# A nanobody against a Methylobacter BON domain protein

The nanobody covered a patch of a BON domain-containing protein from Methylobacter sp., where an exposed strand, the loop leading into it and a neighbouring helix placed hydrophobic side chains among charged ones. Every structure and outcome here was predicted, and none comes from a binding measurement.

Target sequence: QKIDQVKDQAEKEIEAAKESVTDKTQTAGEYVDDSVITTQVKAAILNDPLLNASHIEVTTVKGVVTLSGTADSEQSISRAVEVVGSQKHVKAVENNLVVNVLPDKI

Starting nanobody: EVKLVESGGGLVQPGGSLRLSCAASGSTLIMIDRGWYRQTPGKQRDLVADITLGGDANYGDSVKGRFTISRDNTKNTVYLQMNSLKPEDTAVYYCYGSFGDGPPYWGQGTQVTVSS

Structure prediction before any mutation:
Amino acid sequence: QKIDQVKDQAEKEIEAAKESVTDKTQTAGEYVDDSVITTQVKAAILNDPLLNASHIEVTTVKGVVTLSGTADSEQSISRAVEVVGSQKHVKAVENNLVVNVLPDKI
Amino acid sequence: EVKLVESGGGLVQPGGSLRLSCAASGSTLIMIDRGWYRQTPGKQRDLVADITLGGDANYGDSVKGRFTISRDNTKNTVYLQMNSLKPEDTAVYYCYGSFGDGPPYWGQGTQVTVSS
């Protein structure tokens, strides 16, 4: 019974490797590992001068990127959605960011 | 399920202006591509304008310089500002949206009539 489980895992790893080899030509409609998308998104956020002071959490599931946490302003939220949605292989953005409303009271 | 709802159509004289709006509801997901097509009776839908999530806009040749597409991603809404309207702009205007690599979603359409 454990042989079937190991065989299934090996087949899954082989299929993932094939997808990785073909990713260099992907522009649309092809699978990209969610961790690659998350890394691209986090790097873009860190490099953006309007976003680098924000506390943005990034989660990617099947190309859908969810942004949560806080941003400095509504303009920063709009910028975050734009920057993230411009990244390759992003299929949709879910915005759960809120404006940081407590900086003066801390 | 995503639902697209157009508004802002109507009757206007040549040279006039209209602003169309299209809100996406039924999901918190922000679509990658949004746009507007139009259709006159007996013809296929023609691209009017499209816009990516990053703000890159494209226009059909017949409307370039007169129409402006924009989007508000916090409201999941796309707009079409139509200026210097001509009788040839008379059509049903359909908004559309798509997720990356997904099929387009279409609104029900809004009539724009440009007539003296």

Residues are numbered sequentially along each chain, not by an antibody scheme. All mutations were in the binder.

At the start, binder I30 in CDR1 made a backbone hydrogen bond with target V93 and packed against V81 and V93. Beside it, T28 hydrogen-bonded to target E94, L29 lay against the same glutamate, and I32 covered target V90, K91 and A92. L53 in CDR2 rested on target V81, G85 and V93, and framework N73 also touched V81. In CDR3, F99 packed on target A92 and G100 bonded to the backbone of target K91. This sequence was the first working design, meaning the best so far, against which each new design was compared.

## T28Y, I30L and G54H

With T28Y, I30L and G54H, the modelled interface deteriorated. No reliable pose emerged, so the new contacts were unknown. The mutations replaced the hydrogen-bond partner of target E94, reshaped the side chain on V81 and V93, and added bulk near target E82 and S86. Any of these could have been responsible.

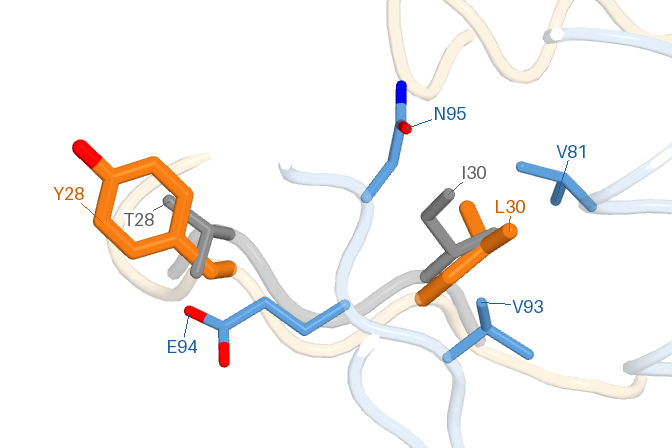
I30L and T28Y overlaid on the earlier pose near target V81, V93 and E94, with old side chains gray, new ones orange and target residues blue. Dashes in these pictures mark polar contacts in a single prediction; the text goes by what most predictions agree on, which may be fewer bonds.

## L29V

L29V alone made the modelled interface deteriorate and left the pose uncertain. Leucine had packed against target E94, and the shorter valine, branched close to the backbone, may have filled that space less well.

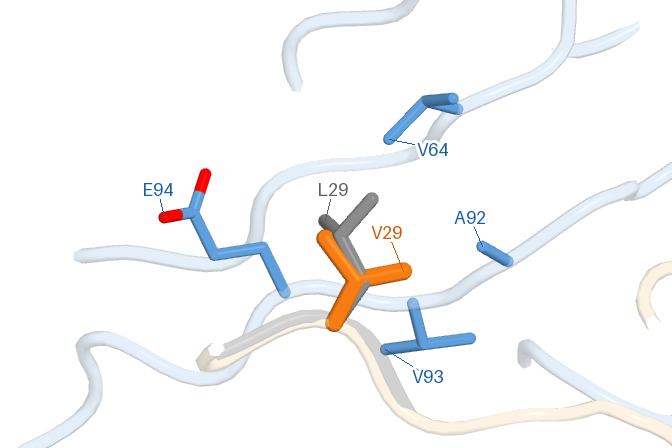
L29V overlaid on the earlier pose near target V64, A92 and E94.

## S98R, F99Y and D101G

The CDR3 mutations S98R, F99Y and D101G improved the modelled interface and were carried forward. The pose shifted, but tyrosine packed on target A92 as phenylalanine had. Position 98 still had no lasting contact, and position 101 lost its faint touch with target K91. These contacts did not explain the gain.

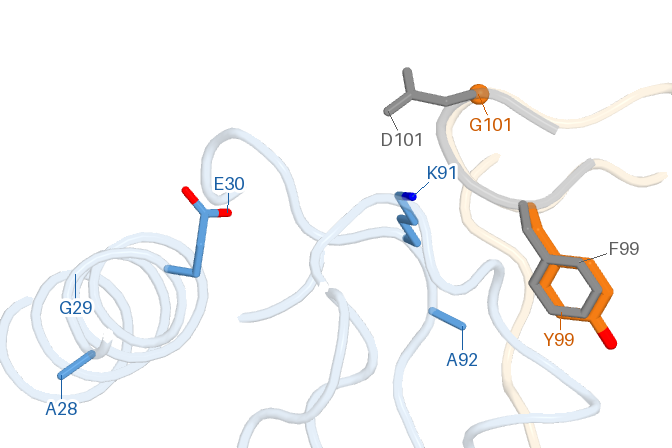
F99Y and D101G with target K91 and A92.

## R34M, L53I, G100R and G102E

When R34M, L53I, G100R and G102E were added, the modelled interface improved, and this became the working design. In a shifted pose, R100 kept the backbone bond to target K91, packed along H89, V90 and K91, and hydrogen-bonded to the backbones of G85 and V90. Arginine suits such a site because its long stem can lie along a loop while its tip donates bonds to exposed carbonyls. Position 102, previously without steady contact, now packed on target K91 and formed a salt bridge with it.

I53 held target V81 and G85 but not V93, and position 34 stayed out of the interface. Binder L29 also reached target V64, and I32 reached G85. The new CDR3 contacts were a plausible source of the gain, though this design could not separate the mutations.

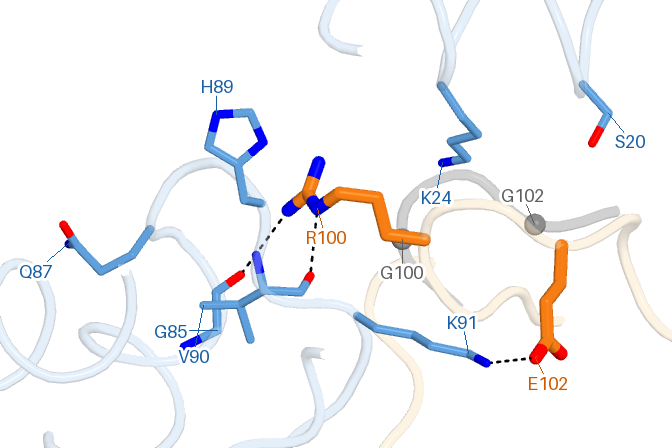
G100R and G102E near target G85, H89, V90 and K91, with the old binder overlaid on the new pose.

## A57T

A57T left the modelled interface essentially unchanged and was not kept. Neither side chain at this CDR2 position made steady contact with the target.

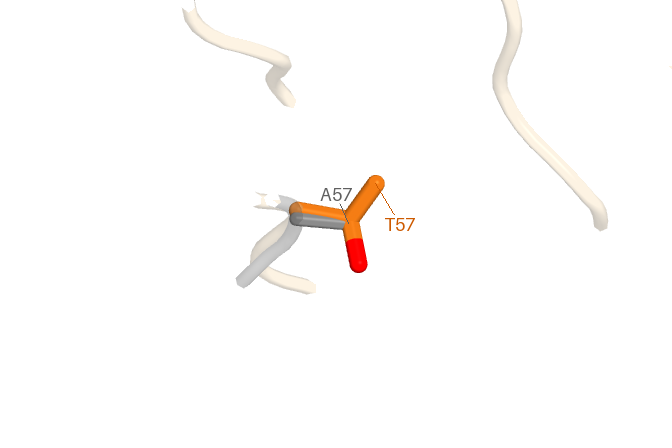
A57T, with no target residue close enough to draw.

## I30F, I53K, R98W and G101Q

The modelled interface deteriorated sharply under I30F, I53K, R98W and G101Q, with no dependable pose. Both isoleucines had packed on target V81, so a large ring and a positive charge may have fitted that hydrophobic spot poorly. The CDR3 mutations could also have contributed.

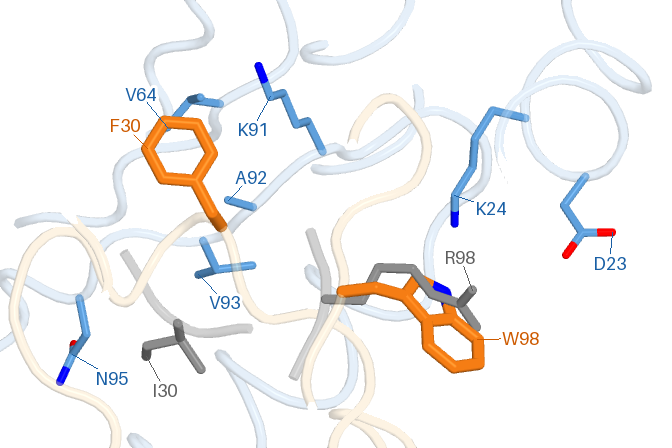
R98W and I30F overlaid on the earlier pose near target K24, V64 and V93.

## I53L, R98S, R100F and E102Q

Combining I53L, R98S, R100F and E102Q caused a large deterioration of the modelled interface, and the binder could not be placed reliably. L53 and S98 had been tolerated at the start, which casts suspicion on the other mutations. Phenylalanine cannot donate arginine's side-chain hydrogen bonds, and neutral glutamine cannot form a salt bridge with target K91.

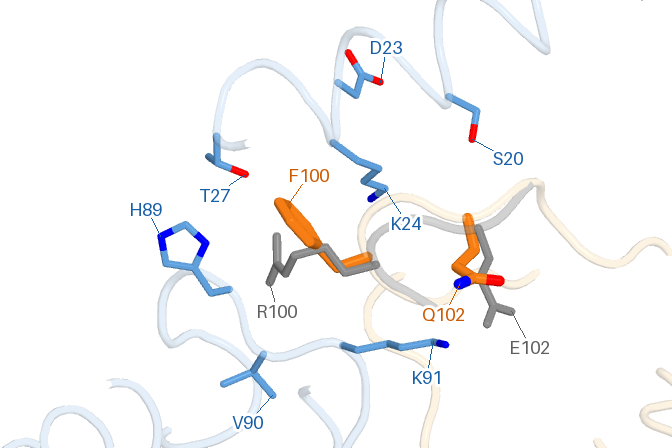
R100F and E102Q overlaid on the earlier pose near target H89, V90 and K91.

## T28I, R100S and G101A

After T28I, R100S and G101A, the modelled interface deteriorated badly and the pose was unresolved. Isoleucine lacks the hydroxyl that could bond to target E94, serine is too short to span H89 to K91, and alanine may have restricted the CDR3 backbone. Their separate effects were unknown.

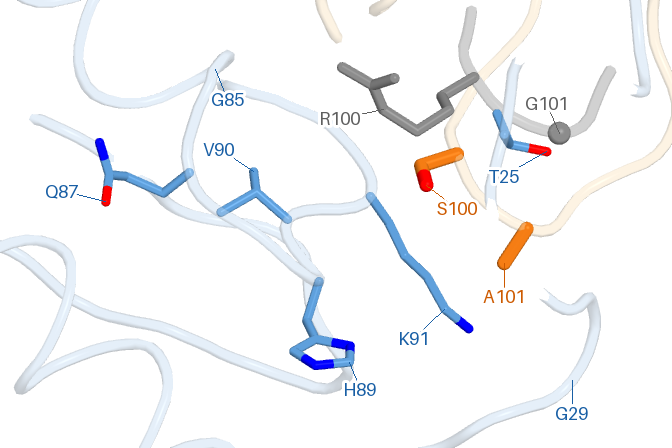
R100S and G101A with target G85, H89, V90 and K91.

## Y99F

Reverting with Y99F made little difference to the modelled interface, and tyrosine was retained. Either ring packed on target A92, although binder L29 lost touch with target V64. The hydroxyl appeared dispensable in this setting.

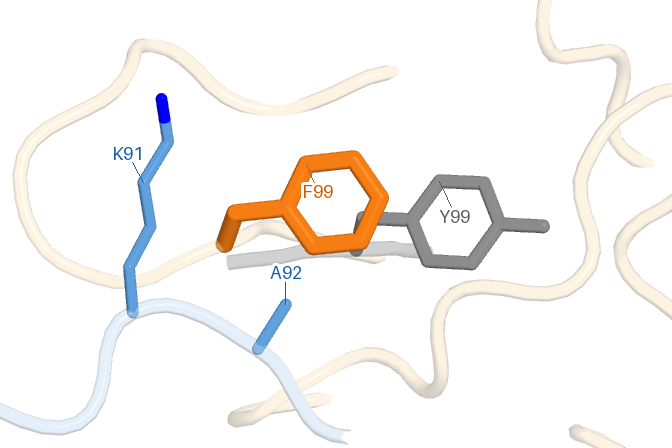
Y99F with target K91 and A92.

## L29R

L29R led the modelled interface to deteriorate. Arginine still packed on target V64 and A92, but it lost leucine's contact with E94 and formed no salt bridge there. The bridge between binder E102 and target K91 also disappeared. Together with L29V, this suggested that leucine's shape mattered more here than an opposite charge.

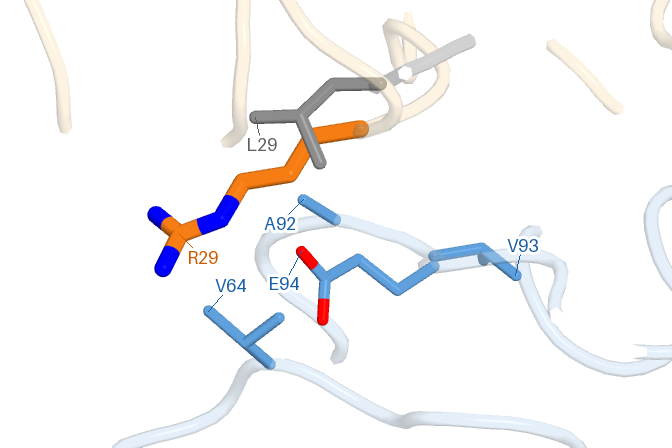
L29R with target V64, A92 and E94.

## I53E, G54T and E102L

I53E, G54T and E102L together produced a steep deterioration in the modelled interface, leaving no trustworthy pose. Likely costs included a charge beside hydrophobic target V81, crowding near E82 and S86, and removal of the acidic partner of K91.

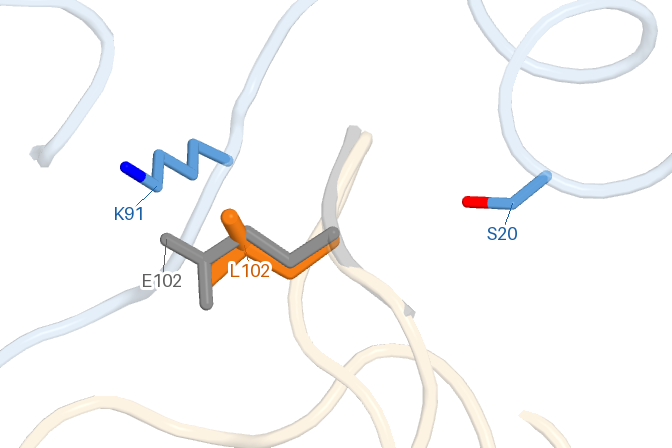
E102L overlaid on the earlier pose near target S20 and K91.

## R98S, R100G and E102S

With R98S, R100G and E102S, the modelled interface deteriorated and the pose moved. G100 kept only the backbone bond to target K91, S102 made no stable contact, and binder I32 left target G85. Position 98 lacked steady contact either way. Backbone pairing thus seemed unable to make up for the lost side chains.

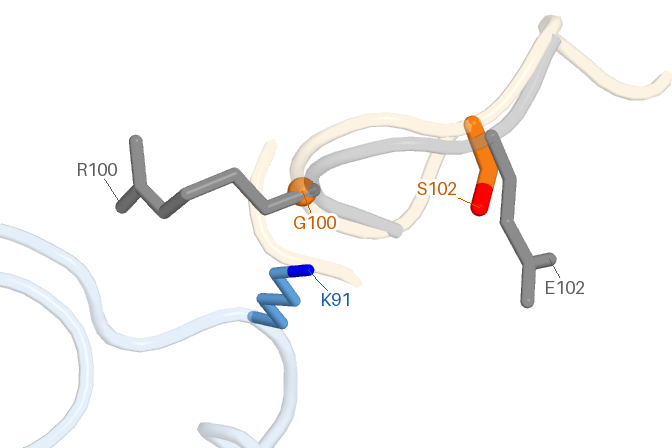
R100G and E102S near target K91, with the old binder overlaid on the new pose.

## L29A, I32S and R100Q

The design carrying L29A, I32S and R100Q saw its modelled interface deteriorate severely, without a credible pose. It shrank the CDR1 side chains that had covered target A92 and its neighbours, and replaced the arginine along the target loop. Lost packing on both fronts may have added up.

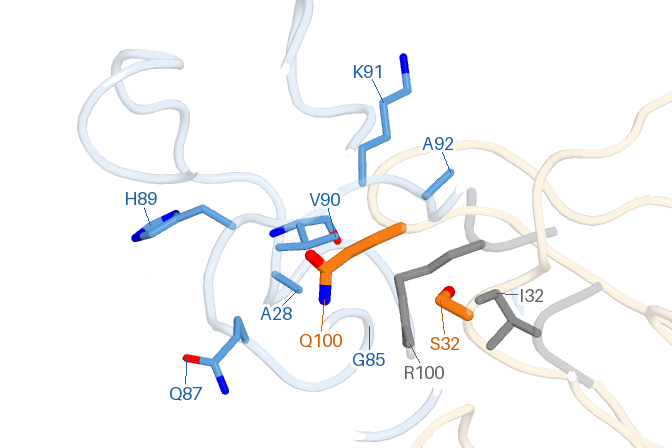
R100Q and I32S with target G85, V90, K91 and A92.

## E102H

On its own, E102H made the modelled interface deteriorate. Histidine kept neither the packing nor the salt bridge with target K91. This was the most direct evidence that the glutamate contributed, probably through its negative charge.

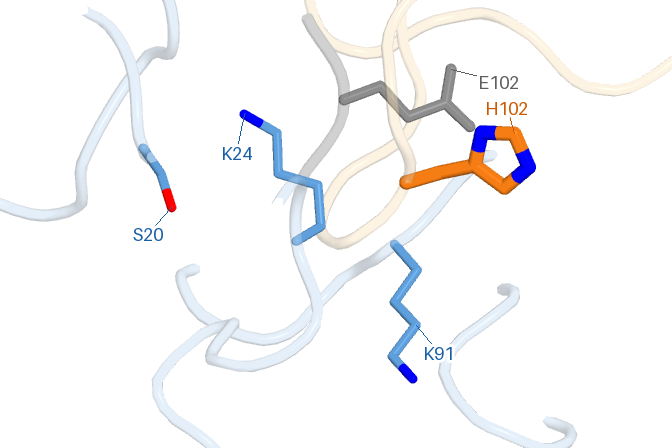
E102H with target S20, K24 and K91.

## M31P

M31P improved the modelled interface and joined the working design. Neither residue at this CDR1 position contacted the target steadily. Elsewhere, I53 gained packing on target V93, I32 loosened from target G85 and K91, and R100 lost its bond to target G85. Proline may have stiffened the loop beside I30 in a useful shape, but the contacts alone did not account for the result.

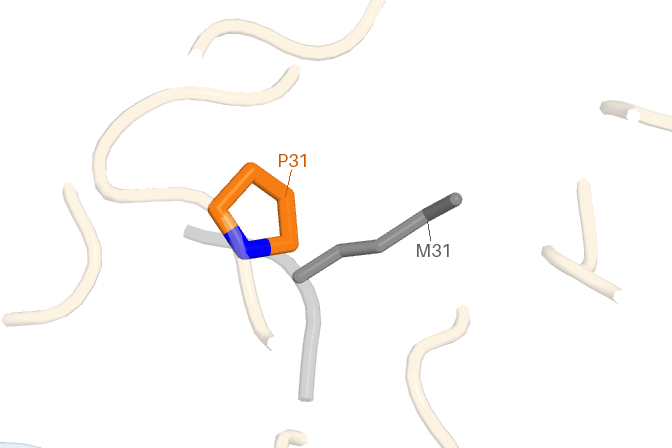
M31P, with no target residue close enough to draw.

## T28I, R98K, Y99E and R100Q

Introducing T28I, R98K, Y99E and R100Q made the modelled interface deteriorate greatly. I28 still packed on target E94 but lost the hydrogen bond, and E99 touched target A92 but no longer K91. Q100 retained packing and backbone pairing with target K91 while giving up H89 and V90, and E102 stopped packing on K91. New contacts from K98 to target K18, and from I32 to target V90, K91 and A92, evidently did not compensate.

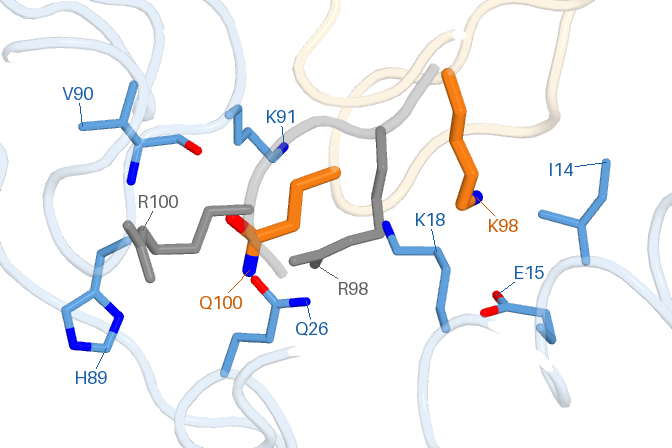
R100Q and R98K with target K18, H89, V90 and K91.

## I32Y, G54S, R98Q and R100G

Following I32Y, G54S, R98Q and R100G, the modelled interface deteriorated drastically and no pose was convincing. Glycine removed the arginine's hold on target H89 to K91. I32 and G54 had only grazed the target, and larger replacements may have crowded it.

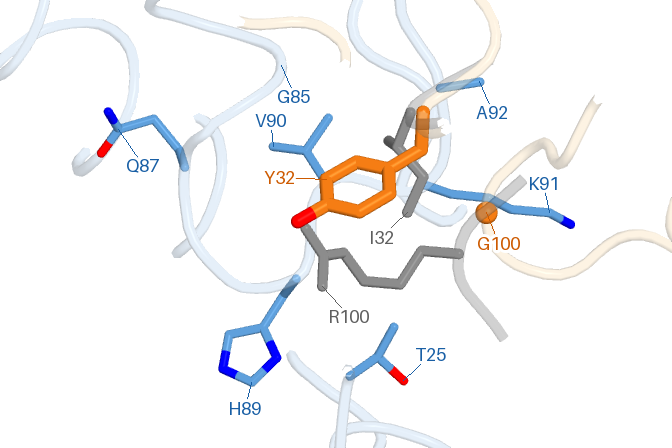
R100G and I32Y overlaid on the earlier pose near target G85, H89, V90 and K91.

## The resulting nanobody

The best design was the one completed by M31P, which also carried R34M, L53I, S98R, F99Y, G100R, D101G and G102E. Its modelled interface was confidently predicted and much improved over the start, and it included a framework contact from W106 to target I14.

Final sequence: EVKLVESGGGLVQPGGSLRLSCAASGSTLIPIDMGWYRQTPGKQRDLVADITIGGDANYGDSVKGRFTISRDNTKNTVYLQMNSLKPEDTAVYYCYGRYRGEPPYWGQGTQVTVSS

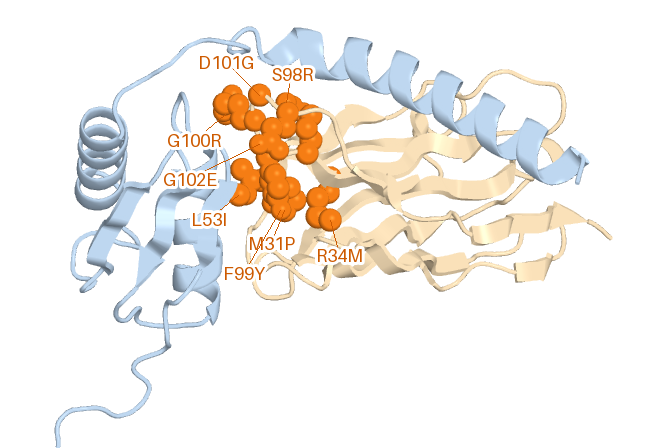
The final complex, with the target pale blue, the binder pale orange and side chains that differ from the start as orange spheres.

## What the target wants from a binder

The predictions favored backbone pairing with target V93 and K91, supplied by binder positions 30 and 100. Around this, they favored aliphatic side chains at 30 and 53 over target V81 and V93, a threonine at 28 bonding to target E94, and an aromatic ring at 99 over target A92. The target's H89 to K91 loop was best served by arginine at 100 and by glutamate at 102 opposite K91. Proline at 31 helped without steady contact, and leucine at 29 beat both valine and arginine.

The predictions argued against giving up the acid at 102. Replacing R100, putting charge at 53, enlarging G54 and removing the T28 hydroxyl also looked unfavorable, although each was tested only alongside other mutations.